# Reshaping a minibinder against a YdhG-like protein

Our target is a bacterial protein containing a YdhG-like domain. The site we are looking at combines a few strand residues with several loops.

Here is the target: MTNEKENIKVNAFIDRLKQWQEEFKILREIINETELTEDYKWMHPCYTLDDKNVVIIQDFKHYCALLFEKGAIMEDPYQSLIQQTKNVQAARQLRFESLDEVNQRRDEIKWYVEEAIRIEKSGKKVPMKKLKTMICLKNYKQN

And here is the starting binder, 65 residues long: MKLTRVKTSELTFAEMLDFARANPGLDLSNAYDPSDEPEDDEEGGSFVFDDEQMAALRRFKRALQ

The two are predicted to dock like this:
């Protein structure tokens, strides 16, 4: 039997987990049912479409999460997407605090992963704030 | 070349991804260092940036204010 989708570095990452190991296995299974490619970036399981990052699985002390890189422009019908801090412009999280929660939300998780794929295929970009040149010039001259 | 360490308590993973998206000409793929921090920080780890990347990060953070 083949594990062609399974990334060796992700296997090692999950094998080392002291928390959330079963949750990661289920999240991995759900994502690998889609057309995303399993990769390993920034020391985390990272799932890509044509080498573009779509979703990352993260572990935290008090929850595990799916981090959607373009979360700000995804539809959010379950009202489950979380902005980690007020400064996060594009990325959004789904958070899970138990194995039972992951299992109860399987259809929801799959929906969000497929929505993220739809957004990536659309070519839409998330607008990002930049420091404006006029603001910098104004501040320089005032000094 | 100088390297500056930025803890994930100062720049979260999600914020780092925003930074990378805003600066596509910078190669940030190897910036994350998972060493020595997971127990006191929800995400653990740090990012290690050179002077060019730090200058860009300062501009990025100012744009958020």
């Amino acid at each position: 039997m083949t594990n062609e989708k399974e990334n060796i570095k992700v296997n090692a990452f999950i094998d080392r987990l002291k928390q959330w190991q079963e949750e990661f296995k289920i999240l991995r299974e759900i994502i690998n049912e889609t057309e995303l490619t399993e990769d390993y970036k920034w020391m985390h399981p990272c799932y890509t479409l044509d080498d573009k990052n779509v979703v990352i699985i993260q572990d935290f002390k008090h929850y595990c999460a799916l981090l959607f890189e373009k979360g700000a422009i995804m539809e959010d019908p379950y009202q489950s997407l979380i902005q980690q801090t007020k400064n996060v412009q594009a990325a959004r999280q789904l958070r899970f605090e138990s194995l039972d929660e992951v299992n109860q939300r399987r259809d929801e998780i799959k929906w969000y992963v497929e929505e993220a794929i739809r957004i990536e295929k659309s070519g839409k970009k998330v607008p990002m704030k930049k420091l404006k040149t006029m603001i910098c010039l104004k501040n320089y001259k005032q000094n | 070349m100088k390297l500056t360490r930025v803890k994930t308590s100062e720049l979260t993973f999600a914020e780092m991804l925003d930074f990378a998206r805003a600066n596509p000409g910078l190669d940030l793929s190897n910036a994350y260092d998972p060493s020595d921090e997971p127990e006191d920080d929800e995400e653990g780890g740090s990012f290690v940036f050179d002077d060019e990347q730090m200058a860009a990060l300062r501009r990025f953070k100012r744009a958020l204010q």

The binder's first helix lies across target W42, I56, L67 and V88, with polar contacts around that hydrophobic patch. Its second helix reaches target N87, Q89 and K129 to L131.

Every effect on binding that I describe, like every structure, comes from computation rather than experiment. Each mutant is made from the best design so far, the incumbent, and compared with it.

## M16I

The model says M16I weakens the interface. Binder M16, in the first helix, only grazes target W42, and the mutant cannot be placed reliably. Isoleucine branches close to the backbone, which may suit this helical position poorly.

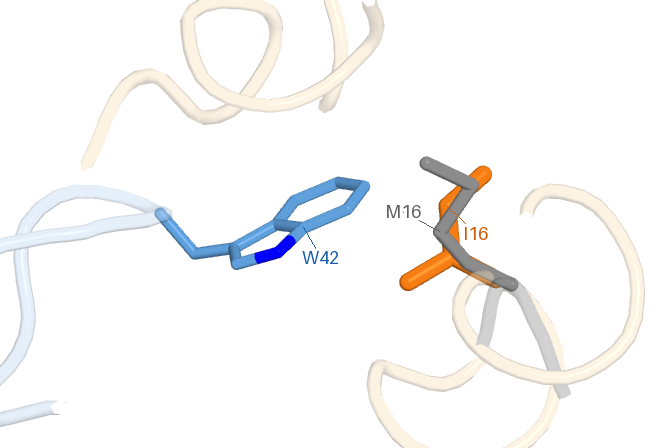
M16I beside target W42, with the old side chain gray, the new one orange and the target blue. Throughout, dashed lines are the polar contacts of just the one model drawn; the text counts only contacts that most of the models share.

## E42D

If we apply E42D, predicted binding stays about flat, so we keep the incumbent. This loop glutamate brushes target F60 through Y63, and the shorter aspartate makes no steady contact. Binder R62 also loses its packing on target L131, apparently at little cost.

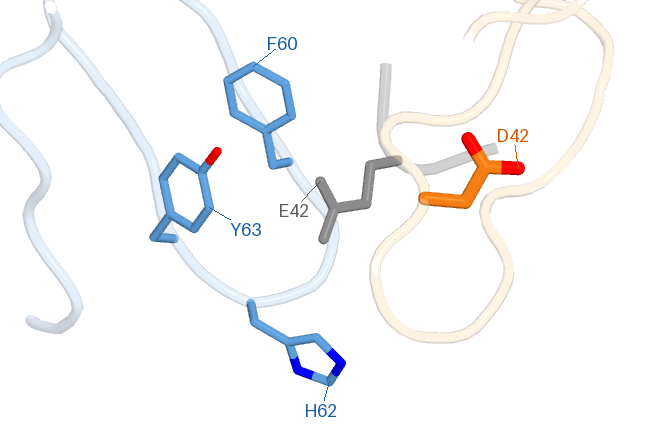
E42D with target F60, H62 and Y63.

## A22P, R59Q and F60S

As a result of A22P, R59Q and F60S, predicted affinity falls. In the incumbent, binder R59 rests on target L131, while binder A22 and F60 skim target M128 and Q89, respectively. The mutant's pose is uncertain. Proline could disrupt the first helix, but we cannot separate that from the two changes in the second.

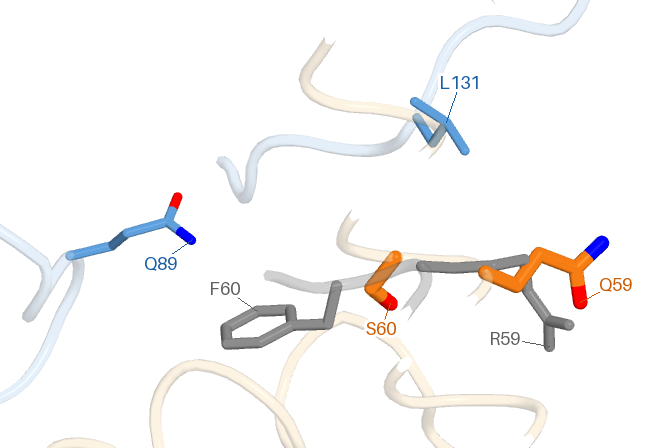
F60S and R59Q overlaid on the incumbent's pose, with target Q89 and L131.

## Y32H

When Y32H is introduced, the modelled complex is weaker. Binder Y32 reaches from a loop to pack against target W42 and M43. Histidine gives no dependable pose; perhaps its smaller, more polar ring covers those hydrophobic side chains less well.

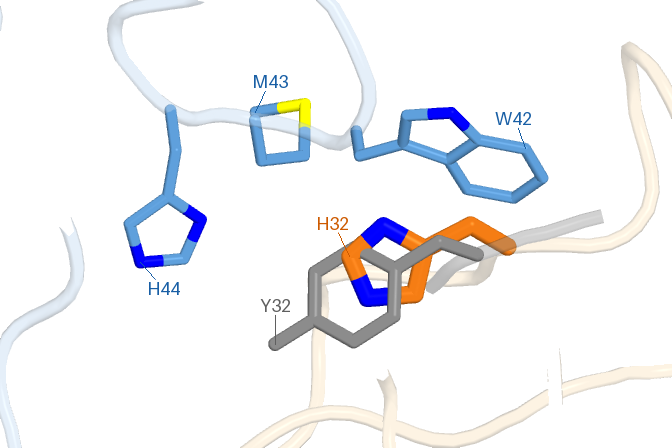
Y32H with target W42, M43 and H44.

## L28S, E43V and L64I

The model says L28S, E43V and L64I together weaken the interface. Binder E43 packs on target F60 and hydrogen-bonds to target Q84, a bond that valine's side chain cannot make. But binder L28 also grazes target W42, and binder L64 lies against target N87 and Q89. With three changes and no reliable pose, the cause stays open.

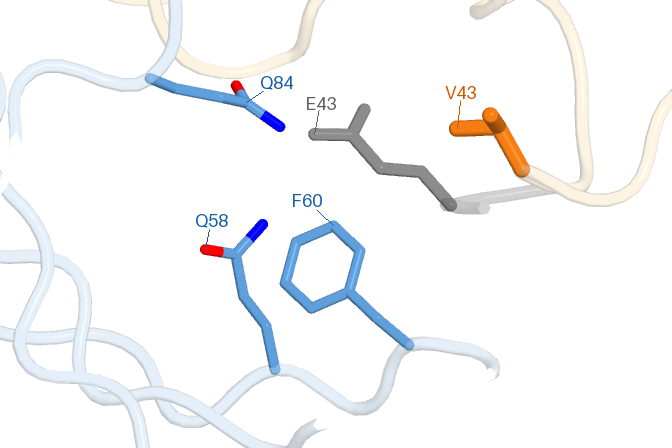
E43V overlaid on the incumbent's pose, with target Q58, F60 and Q84.

## L17K

If we apply L17K, binding is expected to go down. Binder L17 sits in the first helix against target W42, I56, L67 and E69. Lysine might seem a partner for that glutamate, yet the model cannot settle on a pose. The likely difficulty is burying a charge among the other three, all hydrophobic.

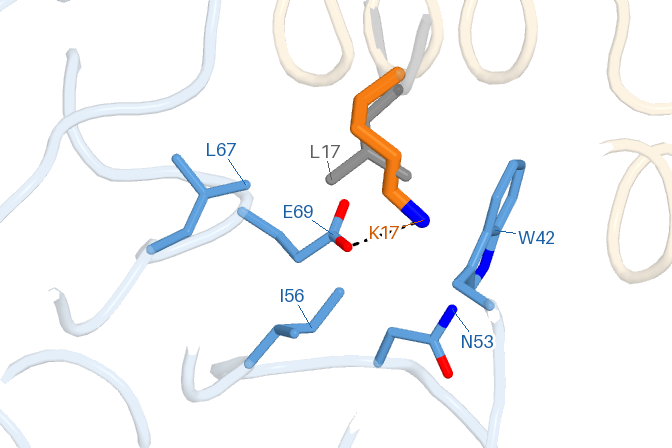
L17K with target W42, N53, I56, L67 and E69.

## R21K, Y32E and R62D

With R21K, Y32E and R62D, predicted affinity drops. Beforehand, binder R21 forms a salt bridge with target E69, binder Y32 covers target W42 and M43, and binder R62 leans on target L131. Afterward, the arrangement is unclear. Losing the tyrosine could matter, as Y32H suggests, though either arginine may contribute.

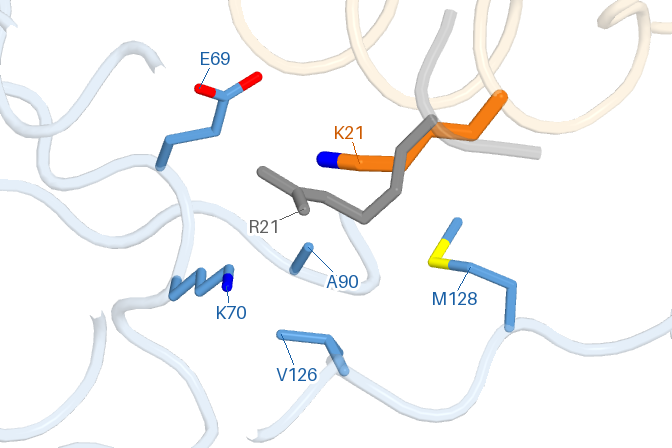
R21K with target E69, K70, A90, V126 and M128.

## E15Q

When E15Q is introduced, the predicted complex is weaker. Binder E15, in the first helix, packs against target T85 and hydrogen-bonds to it. Glutamine keeps the length but drops the charge, so it may accept that bond less strongly. We have no trustworthy mutant pose to check this against.

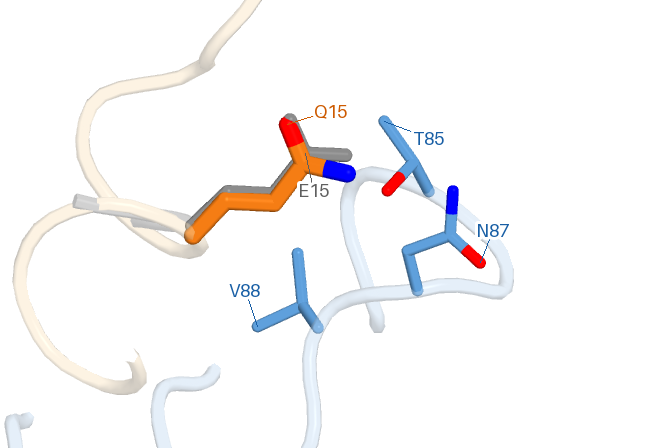
E15Q overlaid on the incumbent's pose, with target T85, N87 and V88.

## F60H

The model says F60H greatly strengthens the interface, and this mutant becomes the incumbent. Yet both rings at this second-helix position only brush target Q89. Elsewhere, binder D18, R21 and R62 lose packing on target A90, K70 and L131, respectively. The contacts do not explain the gain.

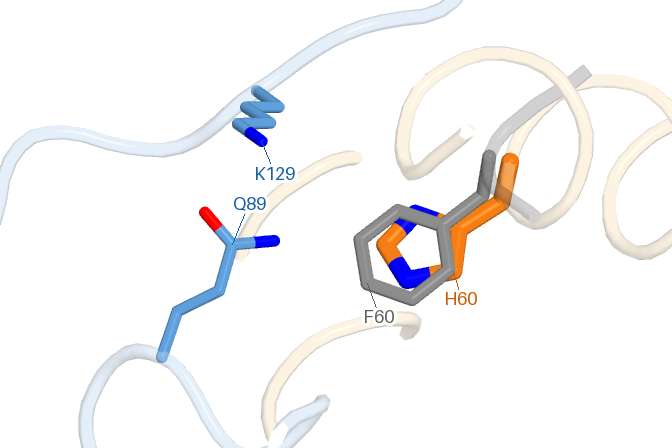
F60H with target Q89 and K129.

## A22E, D50T and H60Y

If we apply A22E, D50T and H60Y, computed binding goes down. Binder E22 gains packing on target M128, while binder D18 and R21 lose theirs. Binder L17 picks up target I56, and binder A63 leaves target K130. The new tyrosine only skims target Q89 and M128, and binder position 50 has no steady contact either way. Giving up the histidine may be costly, but that is not tested alone here.

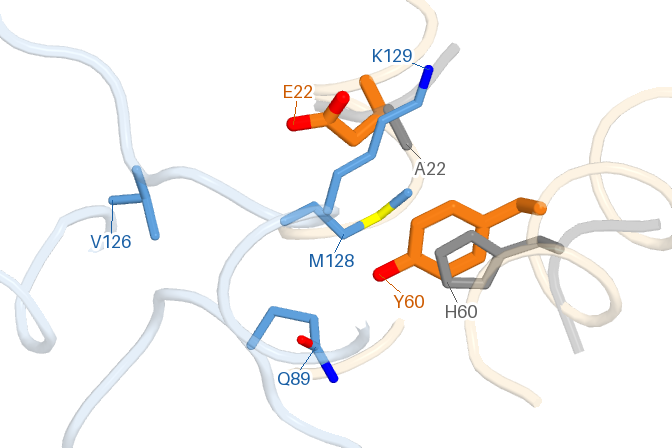
A22E and H60Y with target Q89, V126, M128 and K129.

## A14D, E15R and E43D

As a result of A14D, E15R and E43D, much predicted affinity is lost. No convincing pose emerges, and each substitution is a suspect. A14D puts a charge where alanine meets target L67 and V88. E15R reverses the charge beside target T85, and E43D shortens the side chain that reaches target Q84.

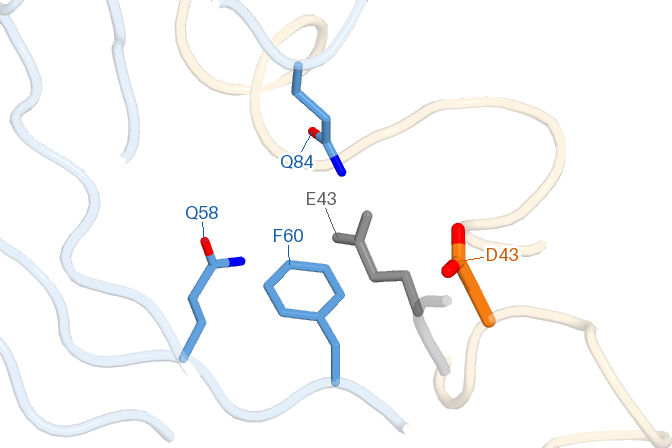
E43D overlaid on the incumbent's pose, with target Q58, F60 and Q84.

## F13M, A14I and M16F

When F13M, A14I and M16F are introduced, the modelled complex is far weaker. In the incumbent, binder F13 fits against target W42, I56 and L67, binder A14 against target L67 and V88, and binder M16 against target W42. The mutant cannot be positioned with confidence. Removing a ring at 13 or crowding position 14 could spoil the fit, but this mutant alone cannot apportion blame.

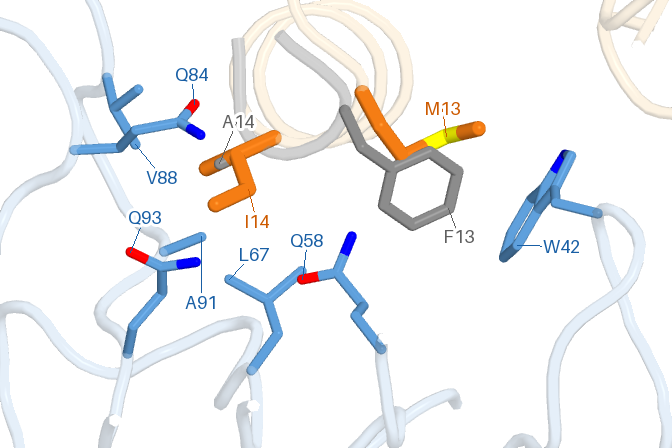
A14I and F13M with target W42, Q58, L67, Q84, V88, A91 and Q93.

## M16F

The model says M16F alone strengthens the interface, so it joins F60H in the incumbent. Like the methionine, phenylalanine packs on target W42, and now binder L17 gains contact with target I56, and binder R21 with target K70. A flat ring may match tryptophan better than methionine or branched isoleucine does. This also points to F13M, A14I or their combination with M16F as the previous mutant's problem.

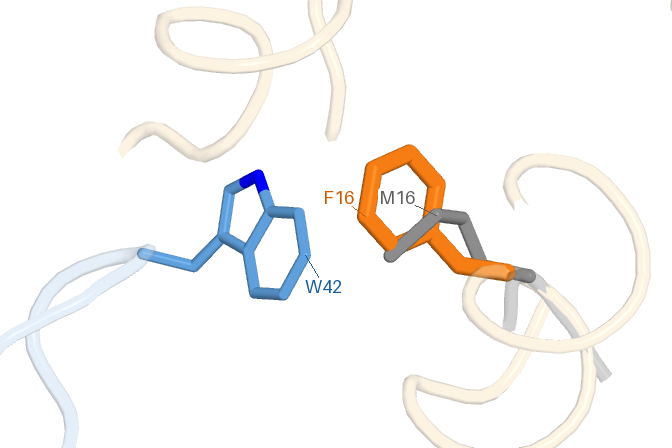
M16F with target W42.

## A22L, A31S and Q53A

If we apply A22L, A31S and Q53A, predicted binding goes up, and all three are carried forward. None of the old residues has a steady target contact. Now binder L22 packs on target M128 and K130, binder S31 grazes target W42, and binder A53 still has no partner. Binder R21 loses packing on target E69 and K70 but keeps its salt bridge. Leucine plausibly suits methionine and the hydrocarbon part of lysine, although the credit belongs to the group.

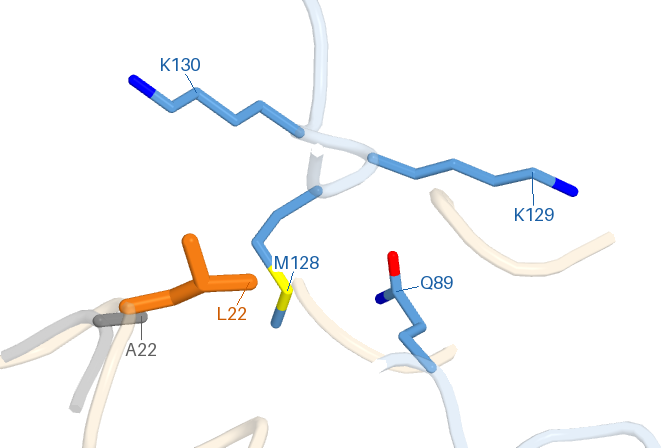
A22L with target Q89, M128, K129 and K130.

## L28V

As a result of L28V, computed affinity declines. Binder L28, in a loop, has a backbone hydrogen bond with target W42. Valine has no steady contact, and binder S29 makes such a bond instead. A side chain may therefore matter through how it positions the backbone.

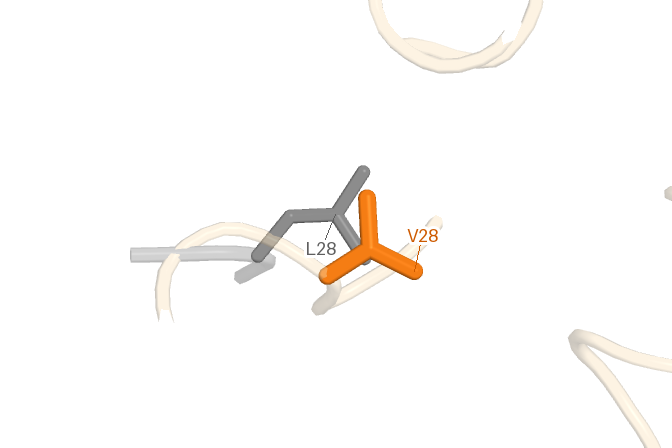
L28V, with no target residue near enough to be drawn.

## E15D

When E15D is introduced, the predicted complex is far weaker. The glutamate hydrogen-bonds to target T85 and packs on target T85 and N87, whereas aspartate scarcely reaches them. Binder T12 also loses its hydrogen bond to target Q84, and binder R21 its packing on target M128. Taken with E15Q, this suggests that the position needs both length and charge.

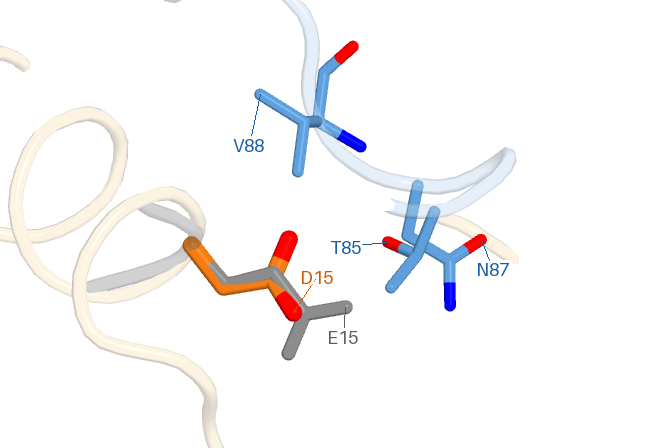
E15D with target T85, N87 and V88.

## The resulting design

Our best design carries M16F, A22L, A31S, Q53A and F60H. It is predicted to bind far better than the start, and the model is confident of its interface.

Here is its sequence: MKLTRVKTSELTFAEFLDFARLNPGLDLSNSYDPSDEPEDDEEGGSFVFDDEAMAALRRHKRALQ

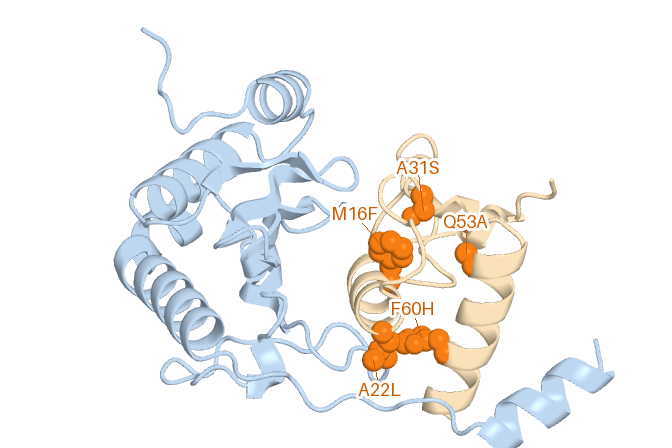
The whole final complex, with the target pale blue, the binder pale orange and side chains that differ from the start as orange spheres.

## What this target wants

The predictions favor a first helix with a hydrophobic face: binder F13 and L17 against target W42, I56 and L67, a small A14 beside target V88, and an aromatic F16 on target W42. Binder L28 and Y32 engage that same tryptophan from a loop. Leucine at binder position 22 appears to suit target M128, though positions 13, 14 and 22 are only ever changed in groups.

Around that face, the favored design keeps polar partners: binder E15 for target T85, binder T12 and E43 for target Q84, binder D18 for the backbone of target Q89 and A90, and binder R21 for target E69. In the second helix, histidine is favored at position 60, for reasons the contacts leave open.

Finally, the predictions argue against lysine at binder position 17, isoleucine at 16, valine at 28, histidine at 32, and either shortening or neutralizing the glutamate at 15.